Side-chain substitutions in a minibinder against YajD

The target was the bacterial putative HNH nuclease YajD: MIIYKLCKCGKKIETHLRKCKDCDKTYKMITNKNYDLFKRNKESAKFYNSSEWRKLRTIFINKNPFCFNCGKLAKIVDHIIPIKQGGDRLNQDNLQSLCIKCHNEKTKKELKG

The starting design was a 90-residue helical minibinder: SEDFAARMRAMNELGEVNPGLKRDTDRATRLYERGEEDLDGLTDAMSEALTERASDEQIDRFEARLREDLGDAADRFRPFIAGVRREKRQ

The predicted pose of the binder on its target:
């Protein structure tokens, strides 16, 4: 005897299942995306904690002490083209000094686009 | 540092011919020396003083004085000076 229940999306499924086929496929795609994002964030943190980066950041901000966008004191050395979009990690031509406010605004725009 | 000493000398030169700028600069410097203001606050106060008190010609002279003191290293101040000019237009 086959007994049915409703998936969250309203499709009829057998009672031993947690999700319909379509919802299960969506769940698996989201879970794989979250794992990929976690892995990239961990690799990014490793780079930003590296001695190579810390030395370059110190050199760059000493040469460029003011925010390239607003002229206030810079607090962050930022990649003009983000590393995750193919930007060179250590090329000073791909670096800019930003204050916290301008960095947050740039990050907000990059997430939107 | 040498950058902020050069900026102070340039501000003090303008202060010789601009009493309002001198008062704003001296007030901000005293607060910084007493530890009542940090470097961010001193920098903001100087930017505001230049924006509110200095003519365009005085800002040009400020930039020129930085070049006299620092040579090519004065280019490090371009974003600061551009910020002052942008704020004056508003």
């Amino acid at each position: 005897m086959i007994i049915y229940k409703l998936c969250k999306c309203g499709k009829k499924i057998e009672t031993h299942l947690r999700k319909c086929k379509d919802c299960d496929k969506t769940y698996k795609m989201i879970t794989n995306k979250n794992y990929d994002l976690f892995k990239r964030n961990k690799e990014s943190a490793k780079f930003y904690n590296s001695s190579e980066w810390r030395k370059l950041r110190t050199i760059f901000i000493n040469k460029n002490p003011f925010c390239f966008n607003c002229g206030k004191l810079a607090k962050i050395v930022d990649h003009i083209i983000p590393i995750k979009q193919g930007g060179d990690r250590l090329n000073q031509d791909n670096l800019q000094s930003l204050c916290i406010k301008c960095h947050n605004e740039k990050t907000k725009k990059e997430l939107k686009g | 540092s040498e950058d902020f000493a050069a900026r102070m000398r340039a501000m003090n030169e303008l202060g010789e011919v601009n009493p309002g700028l001198k008062r704003d600069t001296d007030r901000a410097t005293r607060l910084y020396e007493r530890g009542e203001e940090d470097l961010d606050g001193l920098t903001d106060a100087m930017s505001e003083a230049l924006t509110e008190r200095a003519s365009d010609e005085q800002i040009d002279r400020f930039e020129a004085r930085l070049r006299e003191d620092l040579g090519d290293a004065a280019d490090r101040f371009r974003p600061f000076i551009a910020g002052v000019r942008r704020e004056k237009r508003q």

The site on YajD ran from Asn62 to Lys75 and was mostly loop. It offered the nonpolar side chains of Pro65, Phe66, Phe68 and Leu73, alongside the positive charges of Lys63, Lys72 and Lys75. The starting binder met it with Leu39, Asp40, Thr43 and Asp44 from helix 3, and with Arg76, Phe77, Pro79, Phe80 and Arg86 from helix 5.

All structures and binding changes were computed, and none was checked by experiment. Each variant was made from, and compared with, the best design up to that point, called the working design.

1. D44R was a predicted loss for binding. Asp44, on binder helix 3, had formed a salt bridge with target Lys72, whereas the arginine variant could not be placed on the target with confidence. The substitution exchanged a negative charge for a positive one beside a lysine, so an attraction probably became a repulsion.

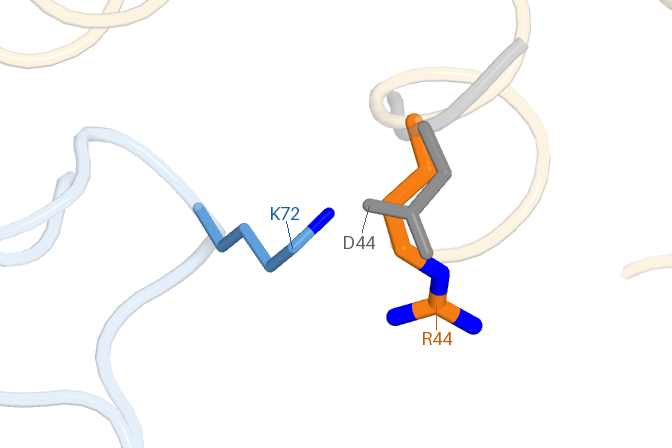
D44R laid onto the earlier design's pose, with the old side chain gray, the new one orange and target Lys72 blue. The close-ups each come from a single predicted structure, whose polar contacts are dashed; the description keeps to bonds found in a majority of the models.

2. R76A, compared with the working design, was predicted to reduce affinity. Arg76, on binder helix 5, had rested against target Lys63 and Pro65, and with alanine there no reliable binding arrangement emerged. Alanine lacks the reach of arginine, and the interface as it then stood may have depended on that packing.

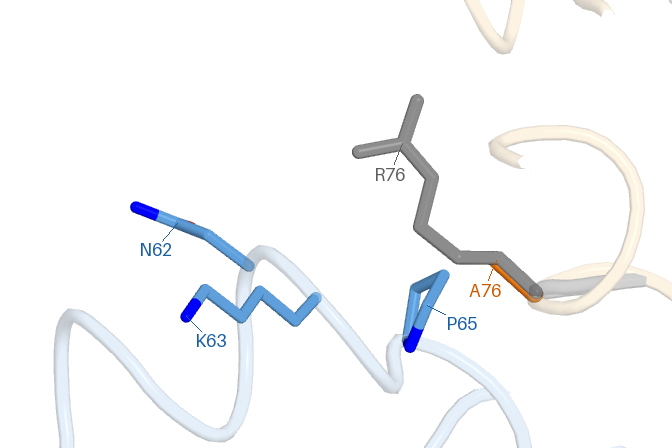
R76A superimposed on the earlier pose, beside target Asn62, Lys63 and Pro65.

3. The prediction for T43L was that it weakened binding. Thr43, on binder helix 3, had touched target Leu73, and the variant had no well-defined position on the target. Leucine suits a nonpolar neighbor chemically, but it is larger than threonine and may not have fitted the available space.

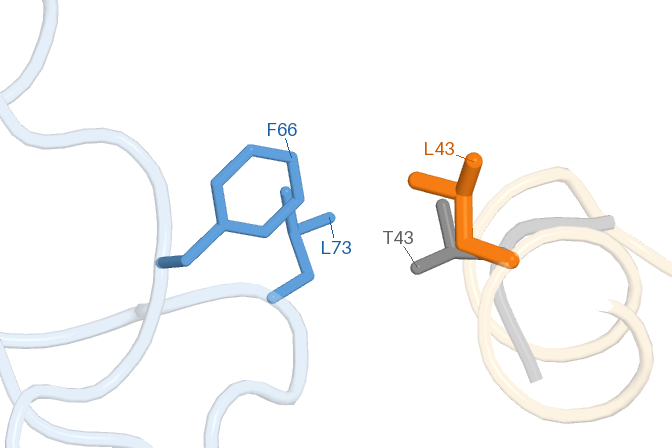
T43L with target Phe66 and Leu73.

4. R86E gave a binder modelled as likely looser than the working design. Arg86, on binder helix 5, had made a hydrogen bond to the backbone of target Asn69; the glutamate variant yielded no trustworthy complex. Arginine can donate a hydrogen bond to a backbone carbonyl and a charged glutamate cannot, which plausibly accounted for the loss.

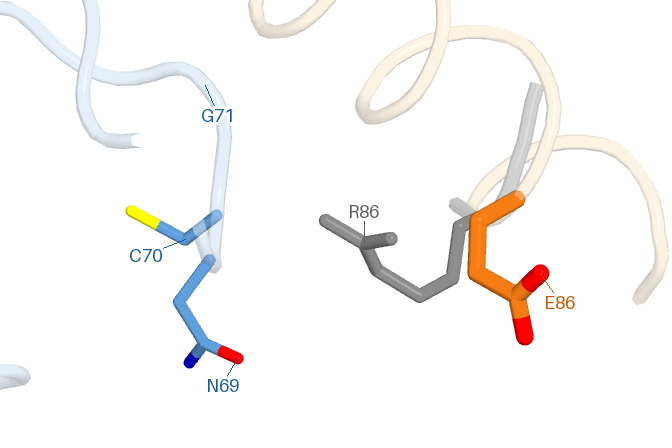
R86E laid onto the earlier pose, near target Asn69, Cys70 and Gly71.

5. In the F80S variant, predicted recognition of the target was poorer. Phe80, on binder helix 5, had packed against target Phe66, and after the substitution the binder's placement was uncertain. A small, polar serine presumably could not replace the broad nonpolar contact between the aromatic rings.

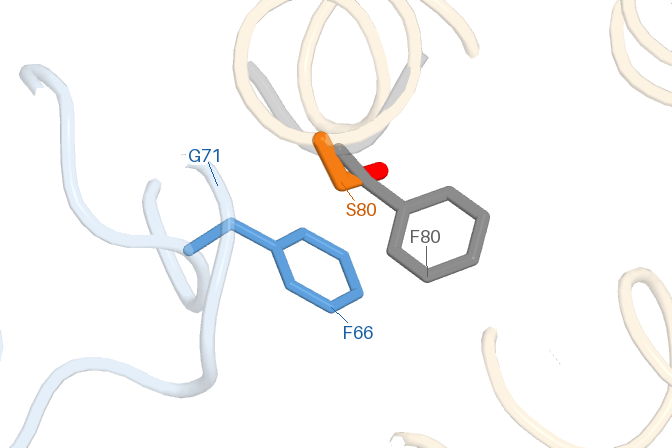
F80S superimposed on the earlier pose, with target Phe66 and Gly71.

6. Given F80Y, the variant was expected to fall short of the working design in binding. Tyrosine retained an aromatic ring for target Phe66, yet no dependable complex resulted. Its hydroxyl may have been crowded or cut off from water. Together with the serine result, this suggested a preference for a fully nonpolar ring. The starting sequence remained the working design.

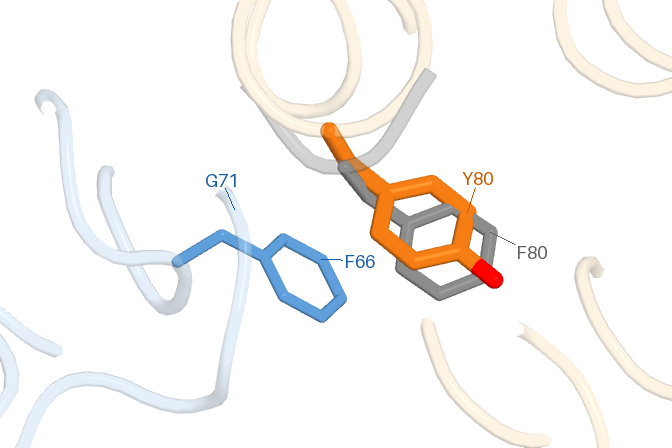
F80Y laid onto the earlier pose, with target Phe66 and Gly71.

7. D3L was a predicted gain for binding. Asp3, on binder helix 1, had only grazed target Pro65, whereas leucine packed against it. A nonpolar side chain was probably a better partner for the proline ring than a carboxylate, which prefers water. Elsewhere, binder Thr43 moved its contact from target Leu73 to Phe66, and binder Arg76 left target Pro65 and gained a hydrogen bond to the backbone of target Lys63. D3L was carried forward.

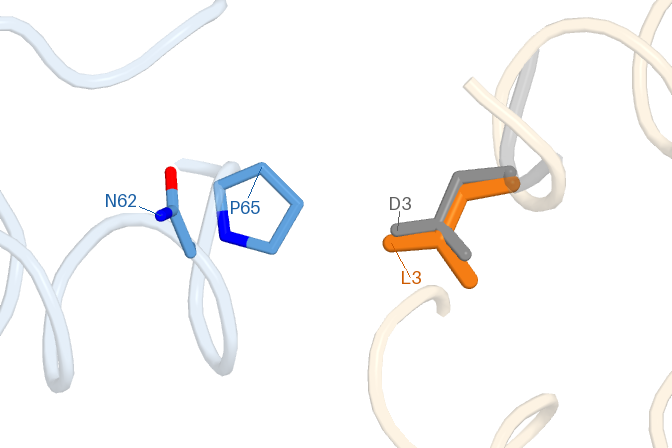
D3L with target Asn62 and Pro65.

8. R76I was predicted to lower affinity relative to the new working design. Binder Arg76 had both lain against target Lys63 and hydrogen-bonded to its backbone; the isoleucine variant could not be positioned reliably. Losing that bond may have mattered in this background, or the branched side chain may have fitted poorly. The contacts did not separate these possibilities.

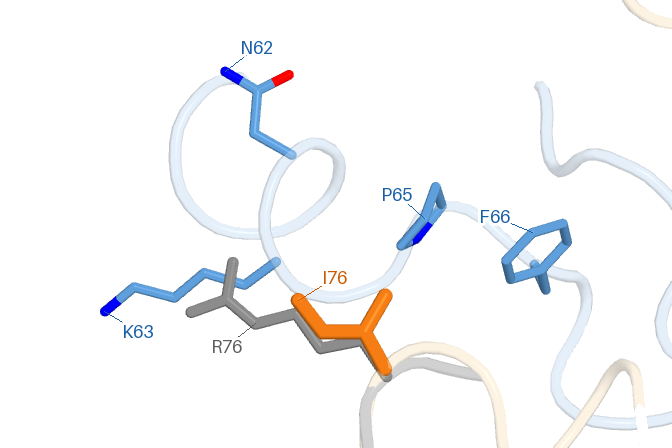
R76I with target Asn62, Lys63, Pro65 and Phe66.

9. The expectation for R86A was that it greatly weakened binding. Alanine removed the binder group that had bonded to the backbone of target Asn69, and no convincing complex remained. Unlike glutamate, alanine introduced no negative charge, so the loss of the arginine itself appeared sufficient to do harm.

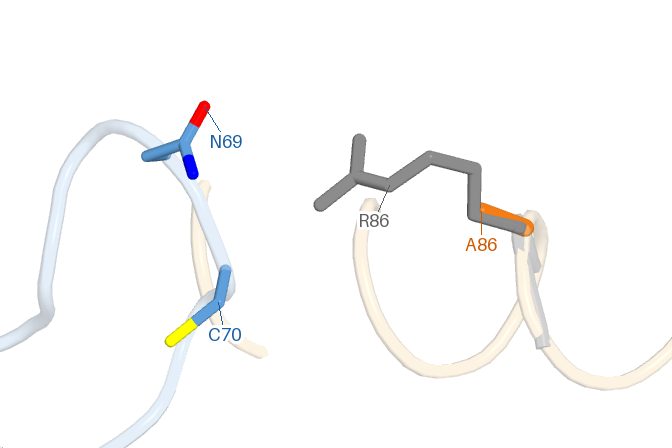
R86A superimposed on the earlier pose, near target Asn69 and Cys70.

10. D40E gave a binder modelled as likely much tighter than the working design. Asp40, on binder helix 3, had paired with target Lys75 at the start, but in the working design it only leaned on target Leu73. Glutamate kept that packing and formed the salt bridge to Lys75, probably because its extra methylene gave the same charge a longer reach. The gain came although binder Phe4 left target Leu73, binder Pro79 left target Phe68, and binder Arg76 lost its bond to the target Lys63 backbone. D40E joined D3L in the working design.

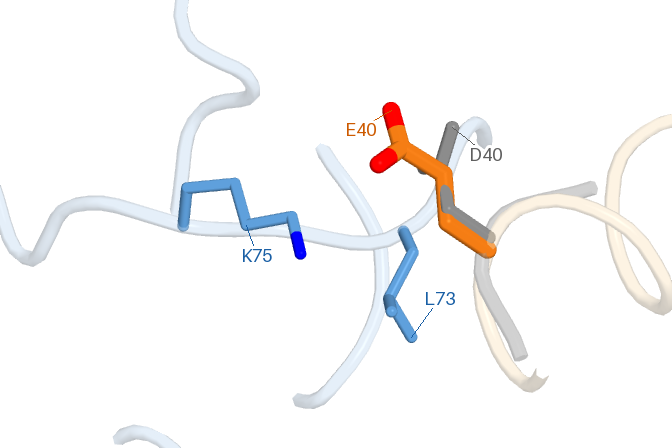
D40E with target Leu73 and Lys75.

11. With L39F, computed recognition of the target was poorer. Leu39, on binder helix 3, had sat against target Leu73, which phenylalanine scarcely brushed. Binder Pro79 regained target Phe68, but this did not compensate. The larger side chain thus made less contact, perhaps because a flat, rigid ring could not settle where leucine had.

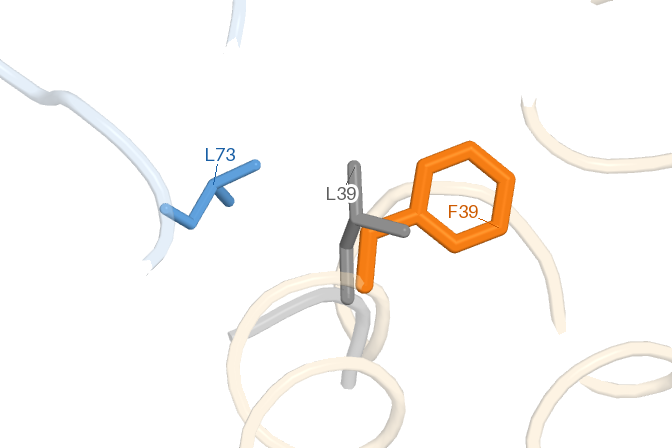
L39F with target Leu73.

12. Given R76P, the variant was expected to roughly equal the working design in binding. Binder Arg76 by then donated a hydrogen bond to the backbone of target Asn62; proline lost it but still packed against target Lys63. Binder Phe4 picked up target Pro65, and binder Pro79 shifted from target Phe66 to Phe68. The hydrogen bond seemed dispensable here, or was offset by the new packing. R76P was not carried forward.

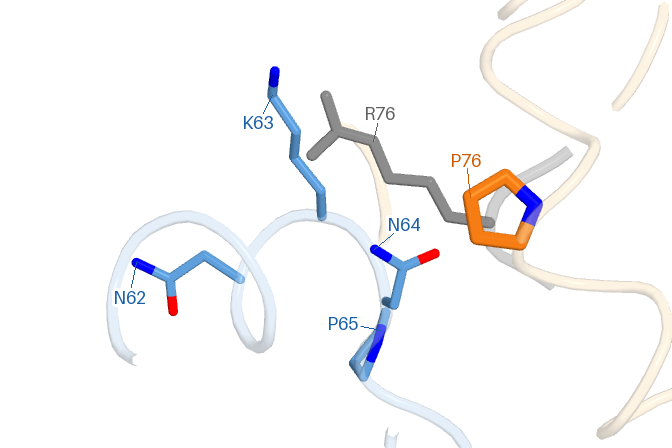
R76P with target Asn62, Lys63, Asn64 and Pro65.

13. E40R was a large predicted loss for binding. Arginine preserved the packing of binder Glu40 against target Leu73, and binder Phe4 gained contact with that leucine too, but the salt bridge to target Lys75 disappeared. Since the packing survived, the likely cause was the charge reversal, which put a positive side chain near the lysine.

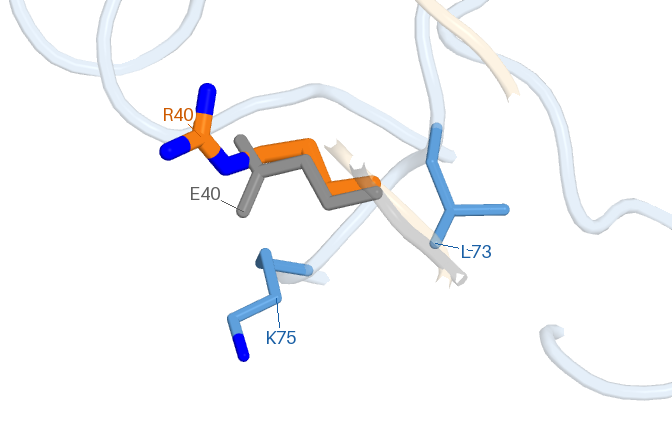
E40R with target Leu73 and Lys75.

14. R86I, set against the working design, was predicted to reduce affinity. Where binder Arg86 had bonded to the backbone of target Asn69, isoleucine found no lasting contact, and binder Glu40 also came away from target Leu73. Acidic, small and bulky nonpolar replacements had now all fared worse, which pointed to a need for arginine's length and hydrogen-bond donors.

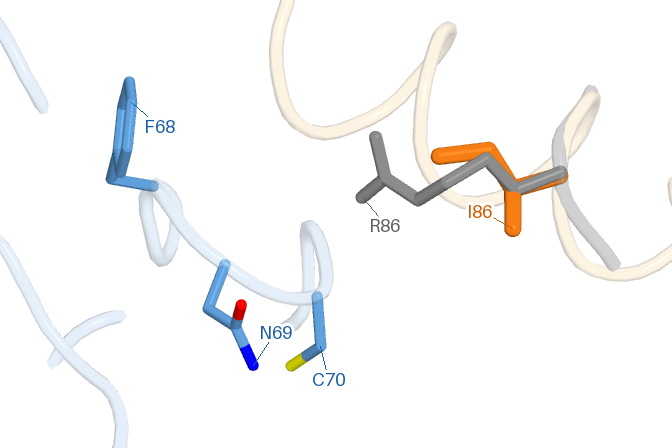
R86I with target Phe68, Asn69 and Cys70.

15. The prediction for R76A, this time made on D3L/D40E, was that it strengthened binding. Binder Arg76 had bonded to the target Asn62 backbone and packed against Lys63, while alanine only skimmed target Lys63, Pro65 and Phe66. However, binder Phe4 gained packing against target Pro65 and Leu73, and binder Pro79 moved from target Phe66 to Phe68. The same substitution had been unfavorable in variant 2. Possibly, once Leu3 and Glu40 helped hold the binder in place, removing the long arginine let other residues settle more closely. R76A was carried forward.

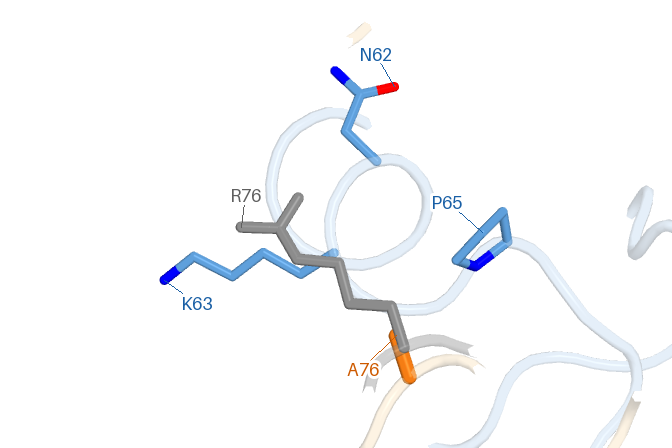
R76A with target Asn62, Lys63 and Pro65.

16. Given P79M, the variant was expected to fall far short of the working design in binding. Pro79, on binder helix 5, had contacted target Phe68, and methionine reached target Phe66 and Cys67 as well. These broader contacts did not explain the loss. Proline restricts the backbone, so it may have maintained a local shape that flexible methionine could not.

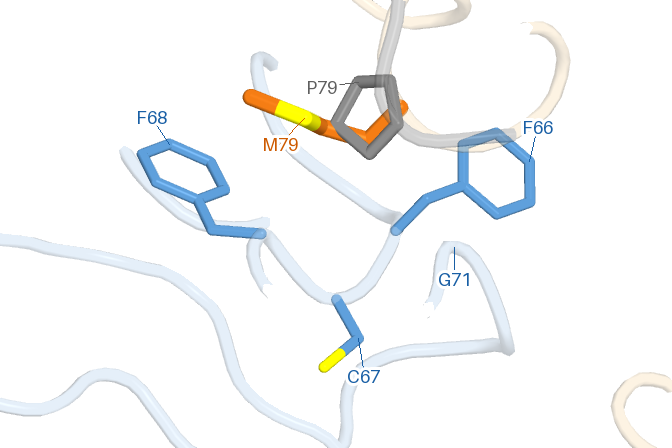
P79M with target Phe66, Cys67, Phe68 and Gly71.

17. T43W was a large loss for predicted binding. Tryptophan kept the contact of binder Thr43 with target Phe66 and added Leu73, but binder Phe4 lost its packing against target Pro65, Phe66 and Leu73. The bulky indole probably displaced Phe4 from the surface they shared. As with T43L, the result suggested that this position had little room to spare.

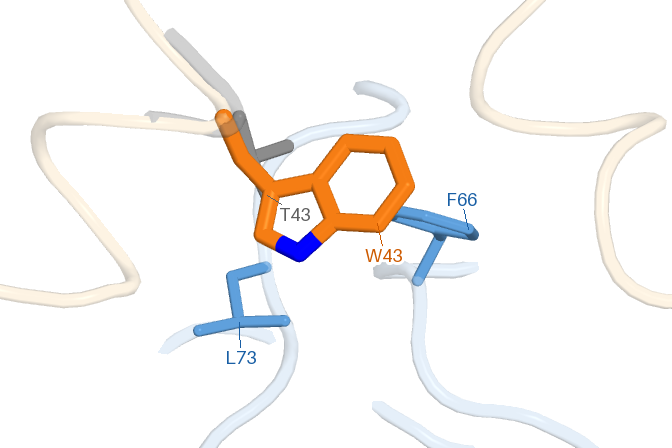
T43W with target Phe66 and Leu73.

The best design overall was D3L/D40E/R76A, which had a confidently modelled interface and was predicted to bind far better than the start: SELFAARMRAMNELGEVNPGLKRDTDRATRLYERGEEDLEGLTDAMSEALTERASDEQIDRFEARLREDLGDAADAFRPFIAGVRREKRQ

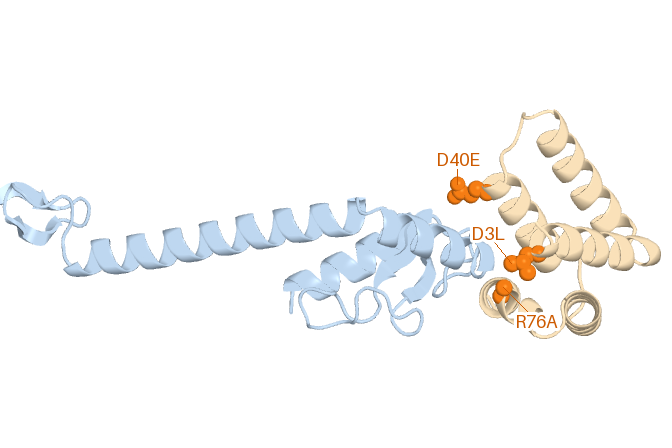
The whole final complex, with the target pale blue, the binder pale orange and the side chains of D3L/D40E/R76A as orange spheres.

Taken together, the predictions favored a binder that covered the nonpolar part of the YajD loop with closely fitting side chains. Target Phe66 was central, contacted by binder Phe4, Thr43, Phe77 and Phe80. Around it, binder Leu3 met target Pro65, binder Leu39 met target Leu73, binder Phe4 touched both, and binder Pro79 met target Phe68. The preferred binder residues were aliphatic at positions 3 and 39, compact at 43, proline at 79 and an aromatic ring without a hydroxyl at 80.

Among polar contacts, the predictions favored acids facing the target's lysines: glutamate at binder position 40 to reach Lys75, and aspartate at 44 for Lys72. They also favored arginine at binder position 86, bonded to the backbone of target Asn69. Binder position 76 depended on context, with alanine preferred over arginine only in the design that already held D3L/D40E. The predictions argued against positive charge at 40 or 44, against replacing Pro79, Phe80 or Arg86 in any of the ways tried, and against extra bulk at 39 or 43, even when a larger side chain touched more of the target.